User: The target is a bacterial HTH hxlR-type domain-containing protein.

Target sequence: MKVIKNQPIPSRAECAGSLKNVLDALYVLNGKWKLALILSLVQSSKRFNEIQNEVSGISSKVLAKELKDLELNDFIKRNVYPTQPVSIVYEATSYSLTLKNVLTELSSWGEQHREKVKQSMRKQS

Starting minibinder: SPVTLRQIIENKRKFLRKRRAFERAMRALADAESGGSGATPEEIERAKDAVDETAYDALTELTRLTRLSISFMDQHLQ

Predicted complex (target, then binder):
């Protein structure tokens, strides 16, 4: 944690660089689908076709790729049940529940940074 | 009213459009500031203004997207 006291107004370059760093670092903001897929599974566990129906517009190939990526990063879990036929059910992990904390901090930071950008624009008028 | 995944997908698309506009403005500024560009100080200042405007827009949509996502999780994490 940093103590922020007497900090100067960030330059226009510093404001832009900070936004770029945040956007690059946030895994869940990468690509079109990851956030929606995580949230779909936070809502309830689902089979592949149920996810595809709820997250409209995603192809089966892209969905398979994104689900594999999310599993590797511990956001979701793929459960295989020995039914006839075999049942495969996806669910959000407890790690995905920490996403709320990340989104809360990001929302707070984004509002603060937007104000700093706005103040920088006013000084240039 | 309850937040839906459709709303989140729609707002993610809007955020991505604003992010791309910001990235384009950043590249245009970098190009204008490079040696041999020939850009005037006024052109460089306009490029800086475009970065600020697109950053503001991208941050506005980021805040909206994150708040919608938090609300969605609150509907389902209790």
């Amino acid at each position: 944690m940093k103590v922020i006291k007497n900090q100067p107004i960030p330059s226009r370059a510093e404001c832009a660089g900070s936004l770029k760093n945040v956007l690059d670092a946030l895994y869940v903001l990468n690509g079109k689908w990851k956030l929606a897929l995580i949230l779909s599974l936070v809502q309830s566990s689902k089979r592949f076709n149920e996810i595809q129906n709820e997250v409209s517009g995603i192809s089966s190939k892209v969905l398979a790729k994104e689900l594999k990526d999310l599993e590797l990063n511990d956001f979701i879990k793929r459960n295989v049940y020995p039914t006839q036929p075999v049942s495969i059910v996806y669910e959000a992990t407890s790690y995905s529940l920490t996403l709320k904390n990340v989104l809360t901090e990001l929302s707070s930071w984004g509002e603060q940074h937007r104000e700093k950008v706005k103040q920088s624009m006013r000084k240039q008028s | 009213s309850p937040v839906t995944l459709r709303q989140i997908i729609e707002n993610k698309r809007k955020f991505l459009r604003k992010r791309r506009a910001f990235e384009r403005a950043m590249r245009a500024l970098a190009d204008a500031e490079s040696g041999g560009s020939g850009a005037t100080p006024e052109e460089i200042e306009r490029a800086k203004d475009a970065v600020d405007e697109t950053a503001y827009d991208a941050l506005t949509e980021l805040t909206r997207l994150t708040r919608l996502s938090i609300s969605f999780m609150d509907q389902h994490l209790q």

Expert: Every structure and binding effect discussed here is computed, not measured.

User: Binder L5 touches target A36, S40 and E54, M26 touches target A16, and F72 meets target L39 and Q43. Give me a call on L5Y+M26G+F72I: keep, cut, or indifferent?

Expert: Cut; predicted binding worsens sharply, and no reliable pose emerges. Tyrosine may crowd its site, or glycine may loosen the first helix.

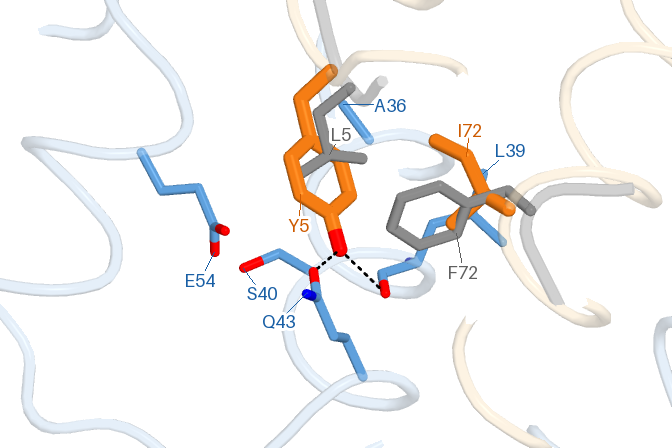
L5Y+F72I near target A36, L39 and Q43, with old side chains gray, new ones orange and target residues blue. In every panel, a dashed line is a polar contact in that particular model; the text follows the consensus of the predictions, so the two can differ.

User: Binder R13 has no steady partner, while D74 pairs with target K100. Does L5S+R13Q+D74A hold the target more firmly than the parent, our best design so far?

Expert: No, far less firmly in the prediction, with no settled placement. Losing both leucine packing and a salt bridge could explain it.

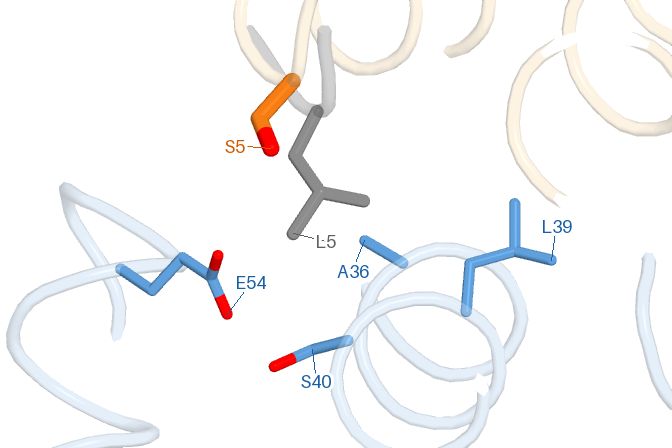
L5S overlaid on the parent's pose, near target A36, S40 and E54.

User: Binder L59 contacts target L19, W109, H113 and R114; L62 contacts target L29 and L106. Would the L5V+L59I+L62P mutant bind less well?

Expert: Yes, it is predicted to bind much less well, and its contacts are uncertain. Proline probably disrupts the second helix, though its effect isn't isolated.

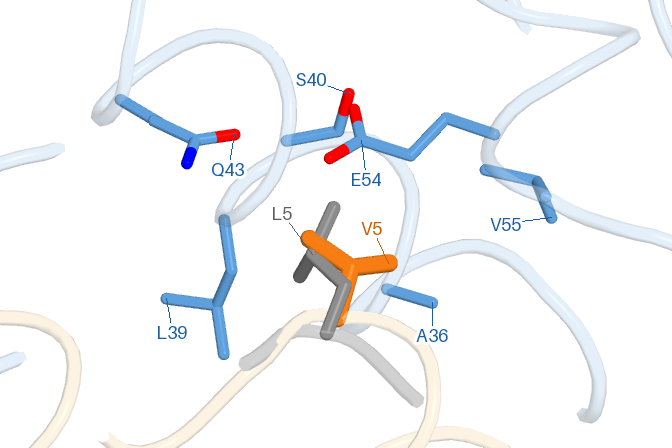
L5V beside target A36, S40 and E54.

User: Binder F22 rests on target A16, L19 and K20. T63 grazes target S107, G110 and E111, and S69 grazes target L35, L39 and L103. After F22Y+T63Y+S69Y, how well does it bind?

Expert: Probably far less well, with no dependable modelled pose. Tyrosines may be too bulky where threonine and serine sit.

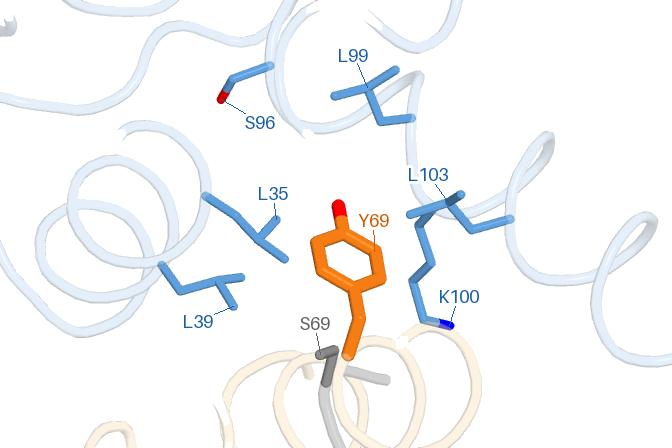
S69Y among target L35, L39 and L103.

User: Binder A58, next to L59, brushes target L19, and R67 brushes target S107 and E111. Does A58E+L59Q+R67E undermine what the parent does well?

Expert: Yes, it severely undermines predicted binding, leaving the pose unresolved. Polar side chains likely suit the greasy patch around target L19 poorly.

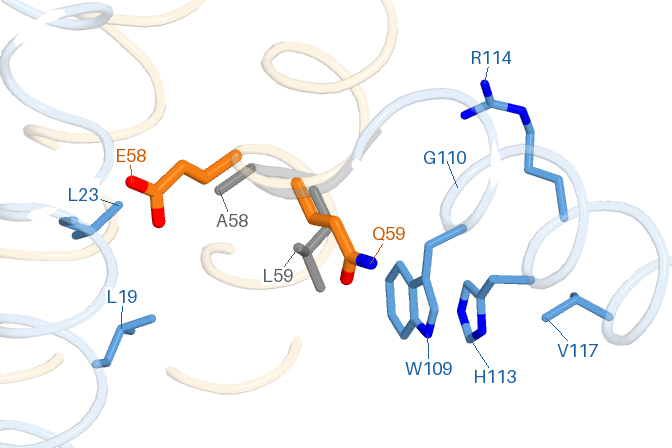
A58E+L59Q near target L19, W109 and H113.

User: Binder R6 makes no lasting target contact. Your call on R6Q: keep, cut, or indifferent?

Expert: Indifferent; predicted binding is flat, so the parent stays. Q6 skims target S56, whose backbone gains a hydrogen bond from binder R13. The position seems peripheral.

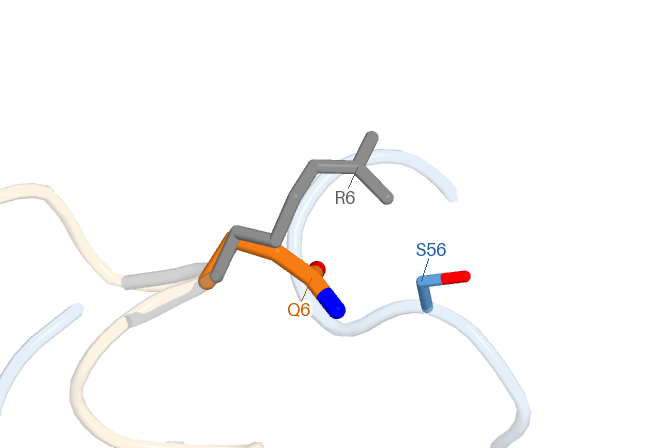
R6Q beside target S56.

User: Binder A55 lightly touches target L19 and V117. I'm curious whether A55T leaves the target bound more firmly.

Expert: No, about as firmly by prediction, so alanine stays. Threonine sits more snugly against both residues, but burying its hydroxyl may offset that.

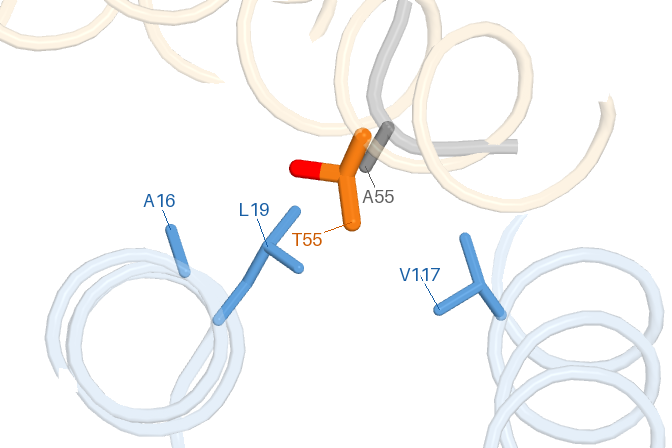
A55T near target L19 and V117.

User: Binder T63 only just reaches target S107, G110 and E111. Would the T63I mutant bind less well than the parent?

Expert: No, it is predicted to bind better and becomes the parent. I63 nestles against target G110, E111 and R114. Isoleucine plausibly fills the space over the glycine and meets the nonpolar stems of the charged residues.

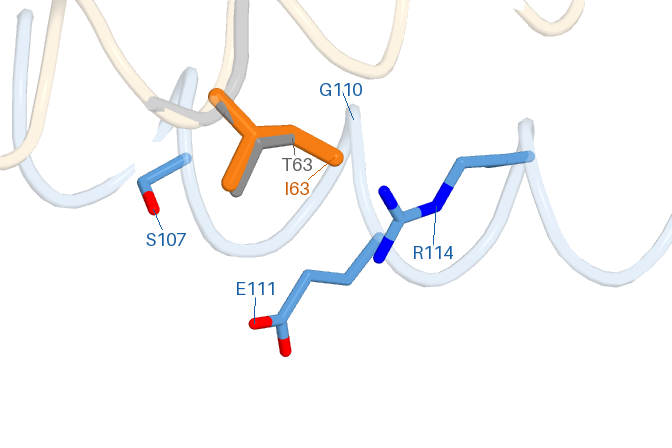
T63I against target G110, E111 and R114.

User: Binder F22 lies on target A16, L19 and K20, A55 grazes target L19 and V117, and F72 meets target L39 and Q43. After F22W+A55T+F72Y, how is binding?

Expert: It is expected to be about the same, so the parent stands. W22 loses target A16, T55 presses on target V117, and Y72 keeps both partners. Binder R19 and L62 lose some packing, so small gains and losses may cancel.

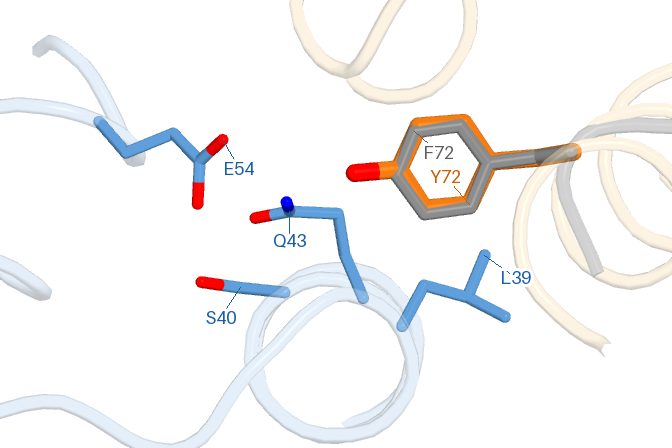
F72Y beside target L39 and Q43.

User: Binder K12 touches target L29 and hydrogen-bonds to target G31's backbone. D52 pairs with target R12 and touches target M121, while I63 covers target G110. Does K12R+D52E+I63E undermine the parent?

Expert: Yes, computed binding falls steeply, without a trustworthy pose. Binder E63 may repel target E111, although the other substitutions could contribute.

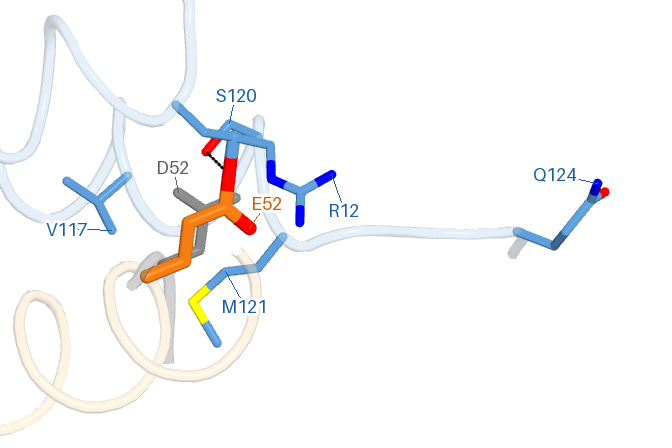
D52E near target R12 and M121.

User: Binder L65 leans on target L35. Keep, cut, or indifferent on L65I?

Expert: Indifferent; modelled binding is level, and leucine stays. I65 touches the same residue, suggesting either shape fits. Extra contacts from binder F15, R19 and L59 bring no evident benefit.

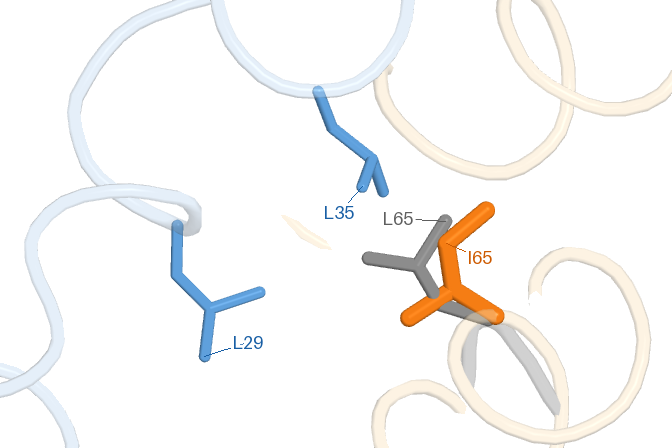
L65I beside target L29 and L35.

User: Binder K12 contacts target L29 and G31, R13 skims target W33 and S56, and K48 lies against target R12. Does K12L+R13W+K48A hold the target more firmly?

Expert: Yes, more firmly in the prediction, and all three join T63I in the parent. L12 meets target K32, while W13 lies against target K32 and W33 and hydrogen-bonds to the former's backbone. A48 makes a backbone hydrogen bond to target R12, and binder R19 gains hydrogen bonds to target L23 and N30. Added packing and less positive charge near target K32 and R12 may help, but no single substitution can be credited.

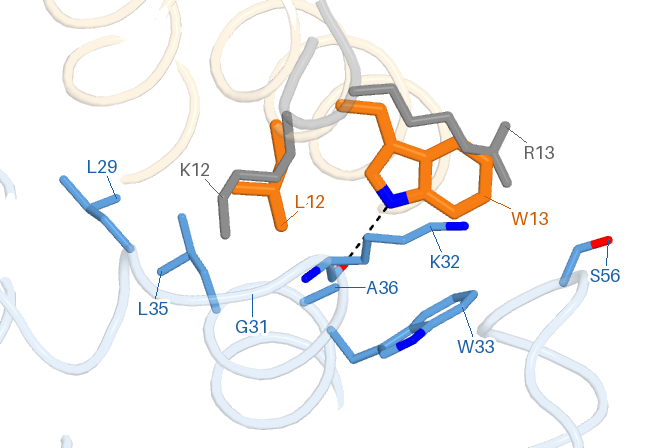
K12L+R13W near target K32 and W33.

User: Binder H76 touches target Q43. Would the H76F mutant bind less well?

Expert: No, about as well by prediction, so histidine stays. F76 keeps that contact, while binder L77 loses target V42. Either ring apparently serves.

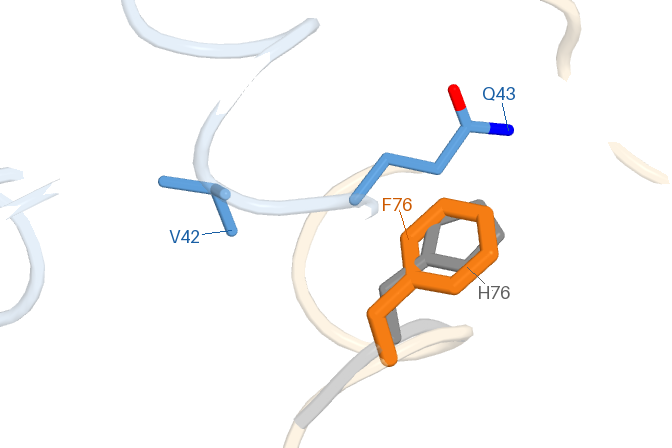
H76F beside target V42 and Q43.

User: Binder A55 now rests against target V117. After A55T on this parent, how well does it bind?

Expert: Probably about as well, the prediction says, so it isn't adopted. T55 adds target L19, and binder A48, D52 and L59 gain packing. Again, the cost of burying a hydroxyl may cancel the gains.

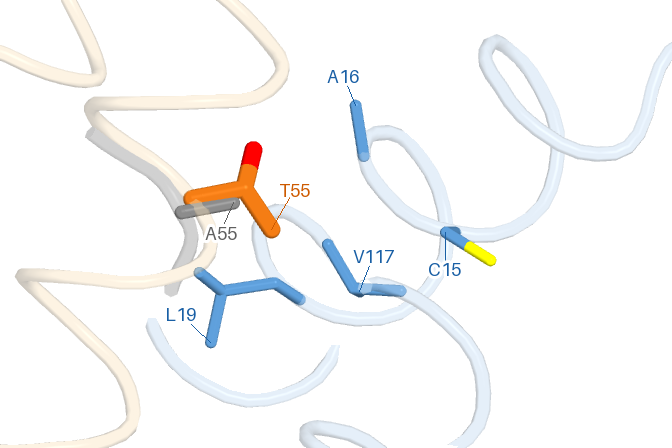
A55T among target A16, L19 and V117.

User: Binder M26 touches target A16, L62 touches target L106, and I63 covers target G110, E111 and R114. Does M26R+L62K+I63L undermine the parent?

Expert: Yes, predicted binding suffers greatly. R26 has no stable partner, K62 hydrogen-bonds to target L29's backbone, and binder L12 and W13 each lose a contact with target K32. L63 retains the old contacts and adds target S107, so a likelier culprit is lysine's charge in a hydrophobic site.

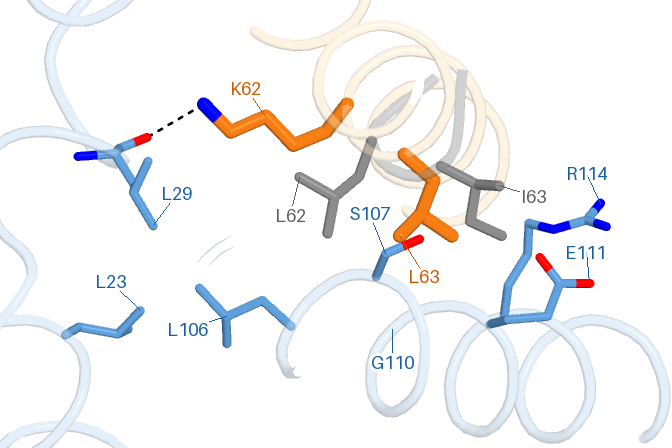
L62K+I63L near target L29, L106 and G110.

User: Binder F15 contacts target L23 and L29, L59 contacts target L19, H113 and R114, and H76 meets target Q43. What's your call on F15I+L59F+H76M?

Expert: Cut; predicted binding is far worse. I15 loses steady contact, and binder R19 loses its hydrogen bonds to target L23 and N30. F59 and M76 keep their partners, with F59 adding target W109. Removing one ring and wedging in another may shift the first helix.

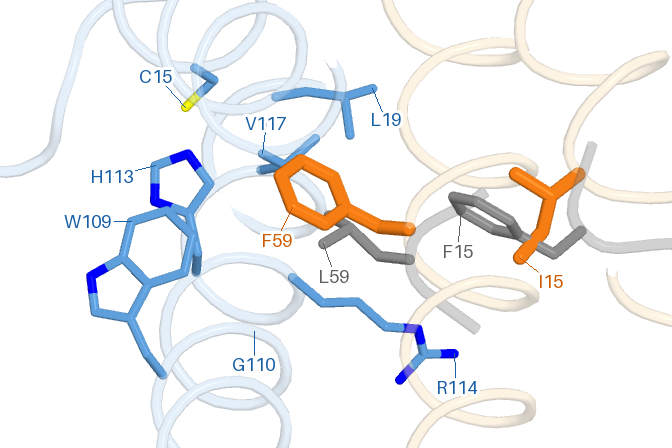
F15I+L59F with target L19, W109 and H113.

User: Which design is best overall?

Expert: The K12L+R13W+K48A+T63I mutant, which is predicted to bind far better than the starting design.

Its sequence: SPVTLRQIIENLWKFLRKRRAFERAMRALADAESGGSGATPEEIERAADAVDETAYDALTELIRLTRLSISFMDQHLQ

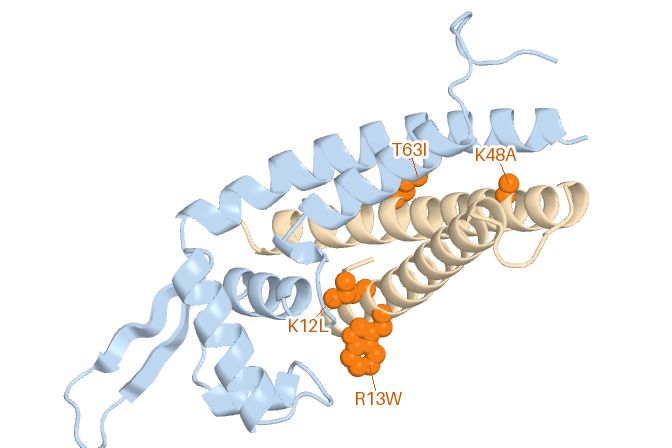
The whole final complex, with the target pale blue, the binder pale orange and the substituted side chains as orange spheres.

User: What does this target want from a binder?

Expert: The predictions favor two helices presenting a broad hydrophobic face. On the first, binder L5, I8 and I9 cover the area around target A36 and L39, while aromatic F15 and F22 cover target L23, L29 and L19. On the second, binder L59 and L62 meet target L19 and L106, and I70, F72 and M73 extend the packing toward target L103 and L39.

The clearest single gain is nonpolar isoleucine at binder position 63, over target G110. Leucine at 12 and tryptophan at 13 beside target K32, with alanine at 48, are favored as a set. Salt bridges border this face: binder E45, D49 and D52 with target R12, binder R19 with target D24, and binder D74 with target K100.

Binder positions 6, 55, 65 and 76 tolerate the single substitutions tried, without predicted gain. The predictions disfavor mutants that replace L5, put proline or charge at 62, add polar groups at 58 and 59, place tyrosine at 63 and 69 or glutamate at 63, or remove the ring at 15. Each of those warnings comes from combined substitutions, so individual blame remains uncertain.